Mutating a minibinder against an aryl-sulfate sulfotransferase

A surface that mixes oily and charged side chains poses a double problem: a binder must cover the nonpolar groups while leaving the polar ones either a partner or access to water. This site, on an aryl-sulfate sulfotransferase from Hyphomicrobiales, is such a surface, a largely helical face where valine, leucine and phenylalanine lie among arginines, glutamates and amides.

The target sequence, possibly a single domain of the protein, is: MKPEKRSITIAGHATSVSLEPVFWDVLKEMAAESGQTVPNLIRQLDAEARAASLSSTLRVAALRWVQNR

The starting design is a minibinder of 77 residues: SRELREFLRSPEVNRFIRDAMRGNVKPEDFARAFLKRFRSNRRGAREAREVIRAYRRGEITAVTAVLLLLRILRALA

Modelled complex:
């Protein structure tokens, strides 16, 4: 399954995020659990990030969420 | 189960996640650690082997394989 690209605006800048489909599915579950949209969850995780790339930040968040549910 | 939660929080699983993010993971090793602990669950074992087959066929990335194996482990809880 190839990464899928989606566009999101962060701090007034259009940003492209590429993730494998199953990671998008997990982000959707994460957002639903906390009562927010996927774009808002991504903005939150980006603001908390210390990692180099947004896609990497989101993959780590998804892996940790599944690990700790 | 307690065993599942302990394994999921273990240094071993944390290492697989870290290695996956660095592009230095062998999903087969994660699957082996999985089966060592949960071999009696035949559905889980079959699903883990199918993930590894998909990875070896190039159908999914190594990081996707790790995520799918984690989801299988969690579903066993």

All structures and outcomes described here are computed predictions, and none is a laboratory measurement. Each variant carries one binder mutation and is compared with the working design, the best sequence up to that point.

V63->P vs. the starting design: equivalent in predicted binding. Binder V63, in helix 5, rests against target F23 and R59, and proline touches the same residues. Both side chains are small and nonpolar, which may be why one can stand in for the other. The mutation is not carried forward.

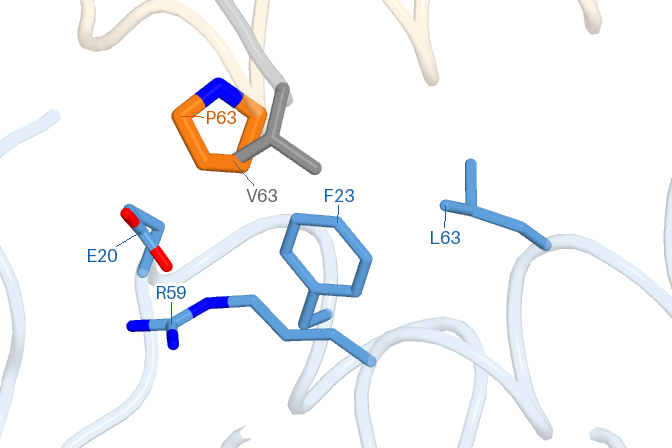
V63->P, with the old side chain in gray, the new one in orange, and target E20, F23, R59 and L63 in blue. In every panel, a dashed line is a polar contact in that particular model; the text counts only contacts that most of the models share.

Where L8->R is made, the binder's predicted affinity climbs. L8, in helix 1, meets the target only through a hydrogen bond from its backbone to target Q67. Arginine keeps that bond, lies against Q67, and adds hydrogen bonds to the backbone of target Q67 and R69. Its long side chain, tipped with donors, seems well suited to the exposed carbonyls at the end of a target helix. Elsewhere, binder R9 engages target N68, and binder R74 gains a salt bridge with target E29. This variant becomes the working design.

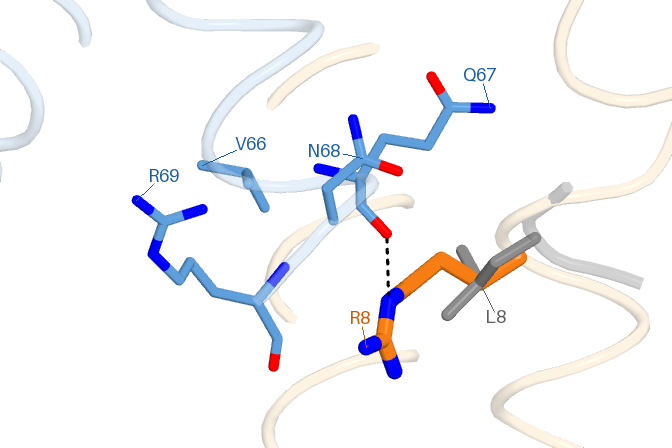
L8->R beside target V66, Q67, N68 and R69.

It seems from the prediction that the T61->D variant binds the target more strongly than the working design. T61, in the loop before binder helix 5, hydrogen-bonds to target E20. Aspartate gives up that bond and forms a salt bridge with target R59. It also brings a negative charge close to E20, but the new pairing apparently outweighs the repulsion. Other contacts shift as well: binder R8 now bonds to the backbone of target V66 in place of Q67, and binder V66 settles against target L63. The working design now carries L8->R + T61->D.

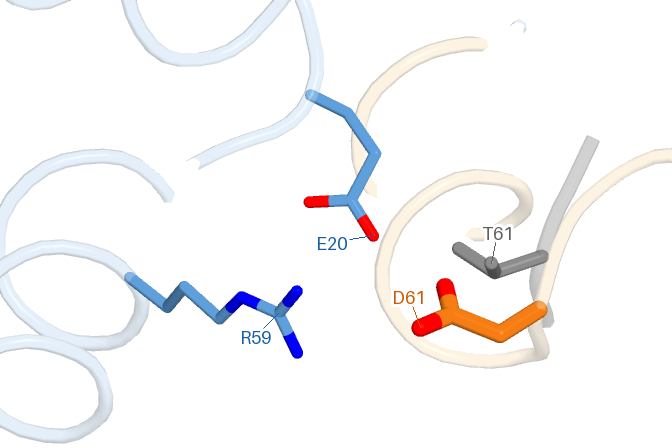
T61->D with target E20 and R59.

The R9->G variant's predicted affinity sinks far below that of the working design. R9, in binder helix 1, donates a hydrogen bond to target N68. Glycine has no side chain to do this and also tends to loosen helices. Either loss could matter, but the variant cannot be placed reliably on the target, so its contacts are unknown.

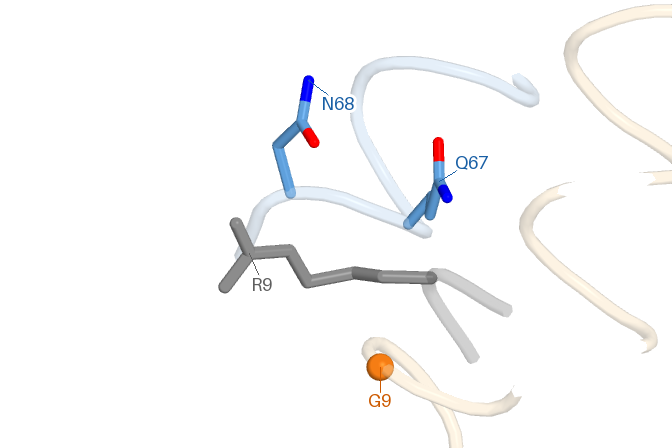
R9->G near target Q67 and N68.

R9->V, when placed in the working design, shifts predicted binding very unfavorably. Again no dependable complex emerges. Valine is less flexible than glycine, yet it is equally unable to hydrogen-bond to target N68 through its side chain, and it too suits a helix less well than arginine. These shared shortcomings may account for both results, and R9 stays.

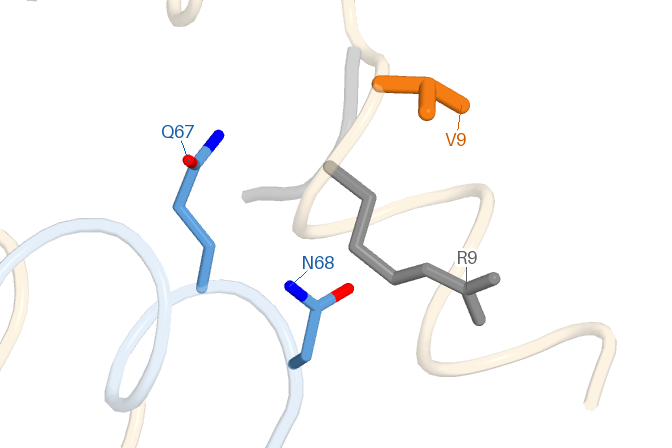
R9->V, overlaid on the earlier design's pose, near target Q67 and N68.

Relative to the working design, M21->D is predicted to bind far worse. M21, in binder helix 2, lies against target S56 and V60. Aspartate still touches V60 and gains a hydrogen bond to S56, but it puts a short, charged group beside a nonpolar side chain. The cost of stripping water from the carboxylate probably exceeds what the new bond returns. Methionine is retained.

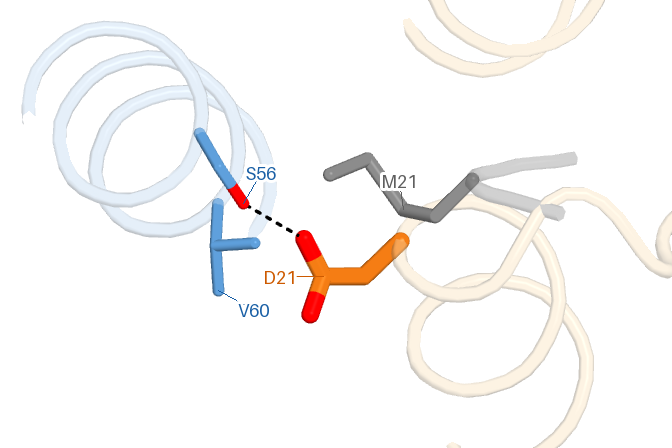
M21->D with target S56 and V60.

R8->I vs. the working design: weaker in predicted binding. Isoleucine keeps the bond from its own backbone to target Q67 and leans on that residue, but it cannot supply arginine's hydrogen bonds to the backbone of target V66 and R69. Binder R74 picks up a bond to the R69 backbone while losing its salt bridge with target E29. Nonpolar contact appears to be a poor substitute here, as with the original leucine, and R8 remains.

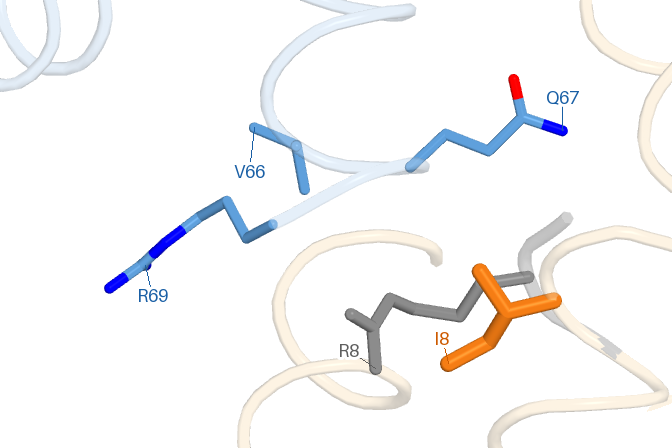
R8->I beside target V66, Q67 and R69.

Where L67->R is made, the binder's modelled affinity falls steeply. L67, in binder helix 5, sits in a hydrophobic patch formed by target V22, F23, V26, L63 and V66. The arginine variant has no trustworthy bound arrangement. A likely reason is that it would bury a charge among side chains that cannot compensate for it. The mutation is dropped.

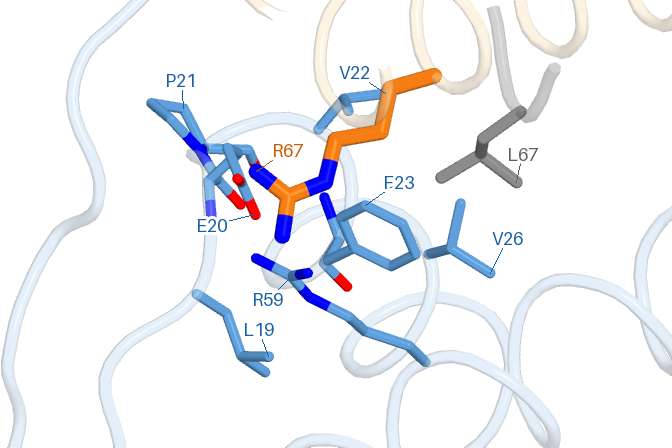
L67->R, overlaid on the earlier design's pose, with target residues including V22, F23, V26 and R59.

The L68->F variant seems, as modelled, to bind less strongly than the working design. L68, also in binder helix 5, touches target V22, and phenylalanine does the same. The contacts do not explain the decline, although a larger, rigid ring may fit less comfortably. Leucine is kept.

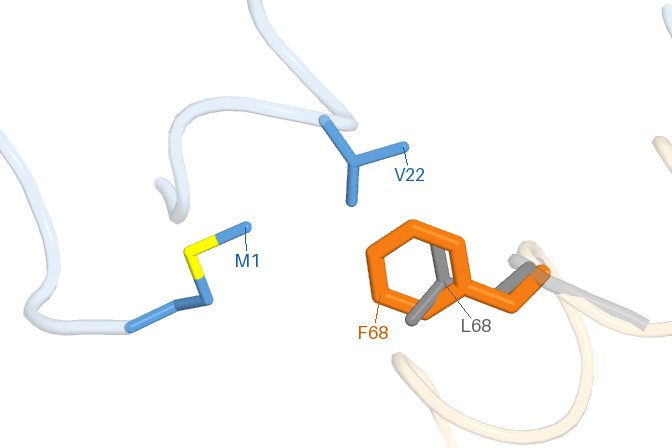
L68->F near target M1 and V22.

The N14->E variant's affinity is expected to sink below that of the working design. N14, in binder helix 2, hydrogen-bonds to target R64 and Q67. Glutamate keeps the bond to Q67 and makes a salt bridge with R64, which looks attractive in isolation. However, binder V63, V66 and R71 lose their packing against target R59, L63 and V26, respectively, while binder R8 and L70 gain contacts. The longer side chain may nudge the binder into a less favorable seat, and the mutation is not adopted.

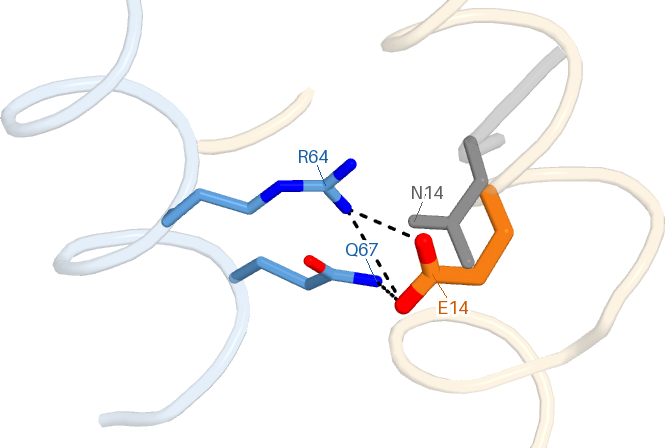
N14->E with target R64 and Q67.

R8->Q, when placed in the working design, shifts computed binding sharply for the worse. Only the bond from the residue's own backbone to target Q67 survives, and those to the backbone of target V66 and R69 are gone. Glutamine can donate hydrogen bonds, but it is shorter than arginine and uncharged. It also lacks the packing on Q67 that isoleucine offers, which may help explain the larger loss. The working design is unchanged.

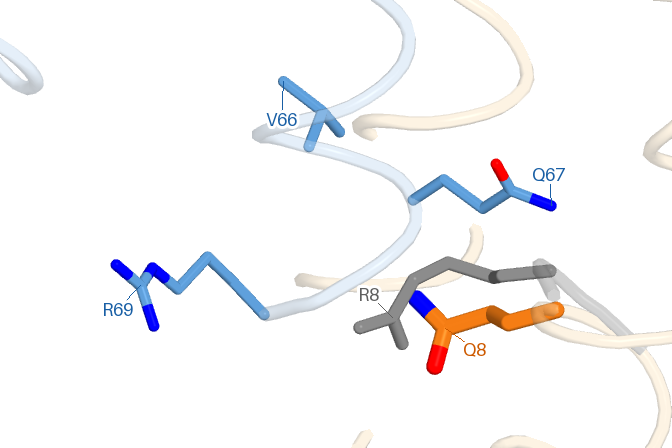
R8->Q beside target V66, Q67 and R69.

Relative to the working design, L67->V is expected to bind much worse. Valine preserves the nonpolar character of the position, yet no reliable complex is predicted. It is shorter than leucine and branches nearer the backbone, so it probably cannot span the patch from target V22 and F23 to L63 and V66. Hydrophobicity alone appears insufficient, and binder L67 stays.

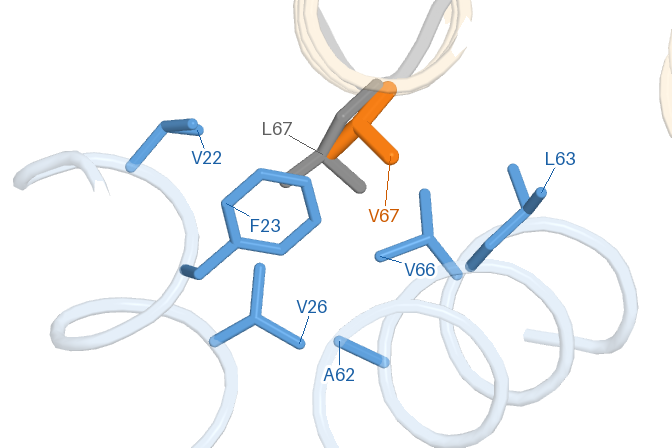
L67->V, overlaid on the earlier design's pose, with target V22, F23, V26, A62, L63 and V66.

T64->E vs. the working design: far weaker in predicted binding. T64, in binder helix 5, only grazes target M1, E20, V22 and F23, and the glutamate variant finds no convincing position on the target. A longer, negative side chain could crowd the nonpolar residues and repel E20, which already has binder D61 nearby. Even a position with little direct contact can thus be constrained by its surroundings. Threonine is retained.

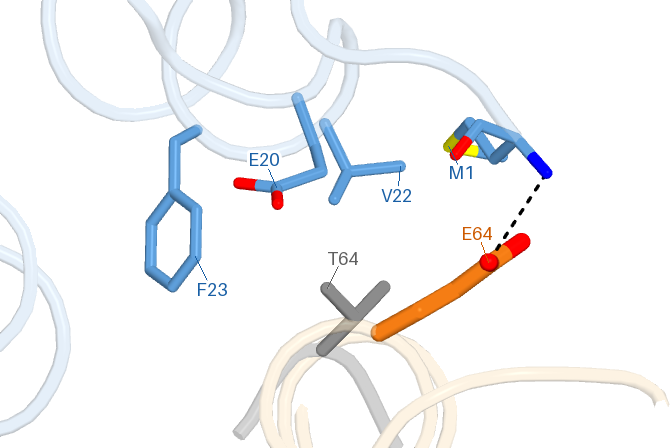
T64->E, overlaid on the earlier design's pose, near target M1, E20, V22 and F23.

Where L67->Y is made, the binder's expected affinity drops a long way. Leucine's fit against target V22, F23, V26, L63 and V66 gives way to a complex too uncertain to interpret. Tyrosine is probably too bulky for this space, and its hydroxyl would have no obvious partner. Together with arginine and valine, it suggests that the patch selects for size and shape as well as nonpolar character. The mutation is set aside.

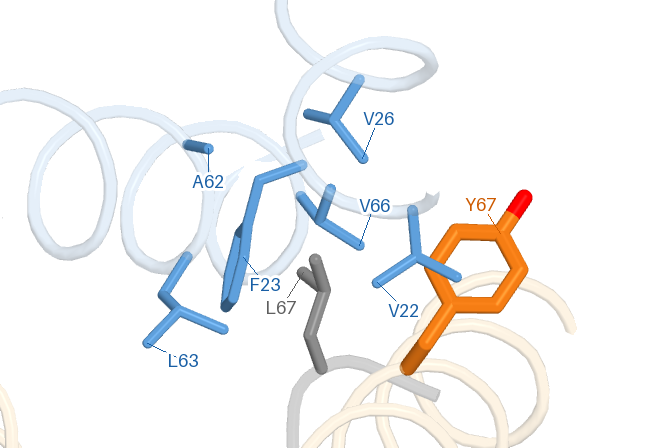
L67->Y, overlaid on the earlier design's pose, with target V22, F23, V26, A62, L63 and V66.

It seems from the computation that the R8->K variant binds less strongly than the working design. Lysine keeps the positive charge, the backbone bond to target Q67 and the bond to the backbone of target R69, and it also rests against Q67. It misses the backbone of target V66, however, and binder R71 loses contact with target V26. Charge alone does not appear to be enough: arginine's broad guanidinium group can probably bridge acceptors that lysine's compact amine cannot. R8 is kept.

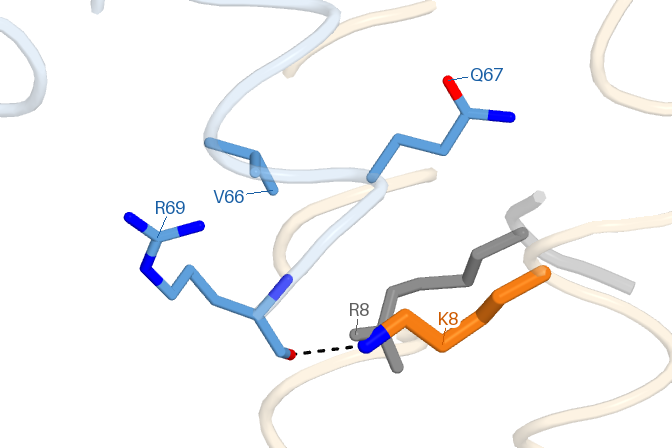
R8->K beside target V66, Q67 and R69.

The N14->D variant's predicted affinity stays about level with that of the working design. Like glutamate, aspartate turns the hydrogen bond to target R64 into a salt bridge and keeps the bond to target Q67. It loses the same helix 5 packing too, so those losses alone cannot explain glutamate's result, although here binder M21 regains contact with target R59. Since aspartate matches asparagine in length, reach may matter more than charge at this position. With no clear gain, N14 stays.

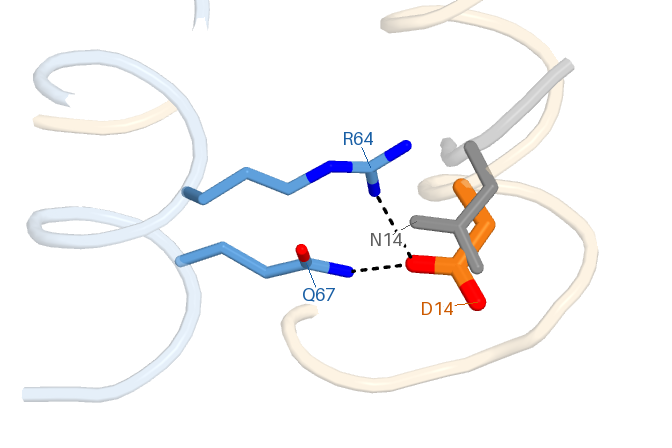
N14->D with target R64 and Q67.

The best design overall is L8->R + T61->D, which has a confidently modelled interface and is predicted to bind far better than the starting design. Its sequence is: SRELREFRRSPEVNRFIRDAMRGNVKPEDFARAFLKRFRSNRRGAREAREVIRAYRRGEIDAVTAVLLLLRILRALA

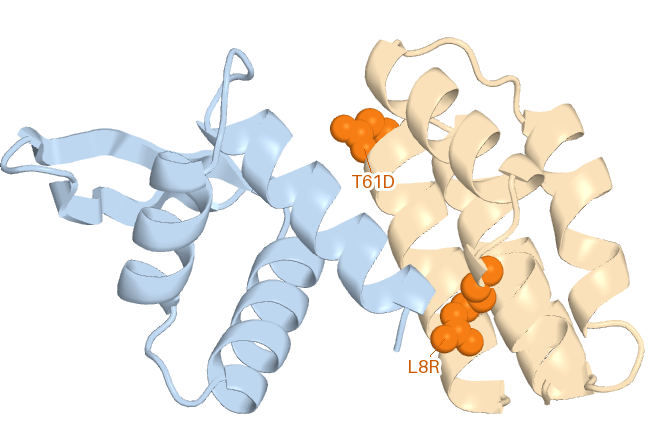
The whole final complex, with the target in pale blue, the binder in pale orange, and the side chains changed by L8->R + T61->D as orange spheres.

The predictions favor a binder that covers the target's hydrophobic patch with closely fitted side chains. Leucine at binder position 67 is central, meeting target V22, F23, V26, L63 and V66, with binder V63, V66 and L68 around it in helix 5 and I17 and M21 extending the nonpolar contact from helix 2. Binder position 63 accepts proline as readily as valine, whereas position 68 prefers leucine to phenylalanine.

Around this core, the predictions favor polar side chains of suitable reach. Arginine at binder position 8 bonds to the target backbone at V66 and R69, arginine at 9 bonds to target N68, and aspartate at 61 pairs with target R59. A short asparagine or aspartate at 14 serves target R64 and Q67. Binder R71 and R74 pair with target E29, although no variant tests them.

The changes to avoid, by the same predictions, are a shorter, bulkier or charged residue at binder position 67, aspartate at 21, glutamate at 14 or 64, and the loss of either helix 1 arginine, even to lysine at position 8. An added hydrogen bond or salt bridge appears to help only when the side chain that brings it also suits its surroundings.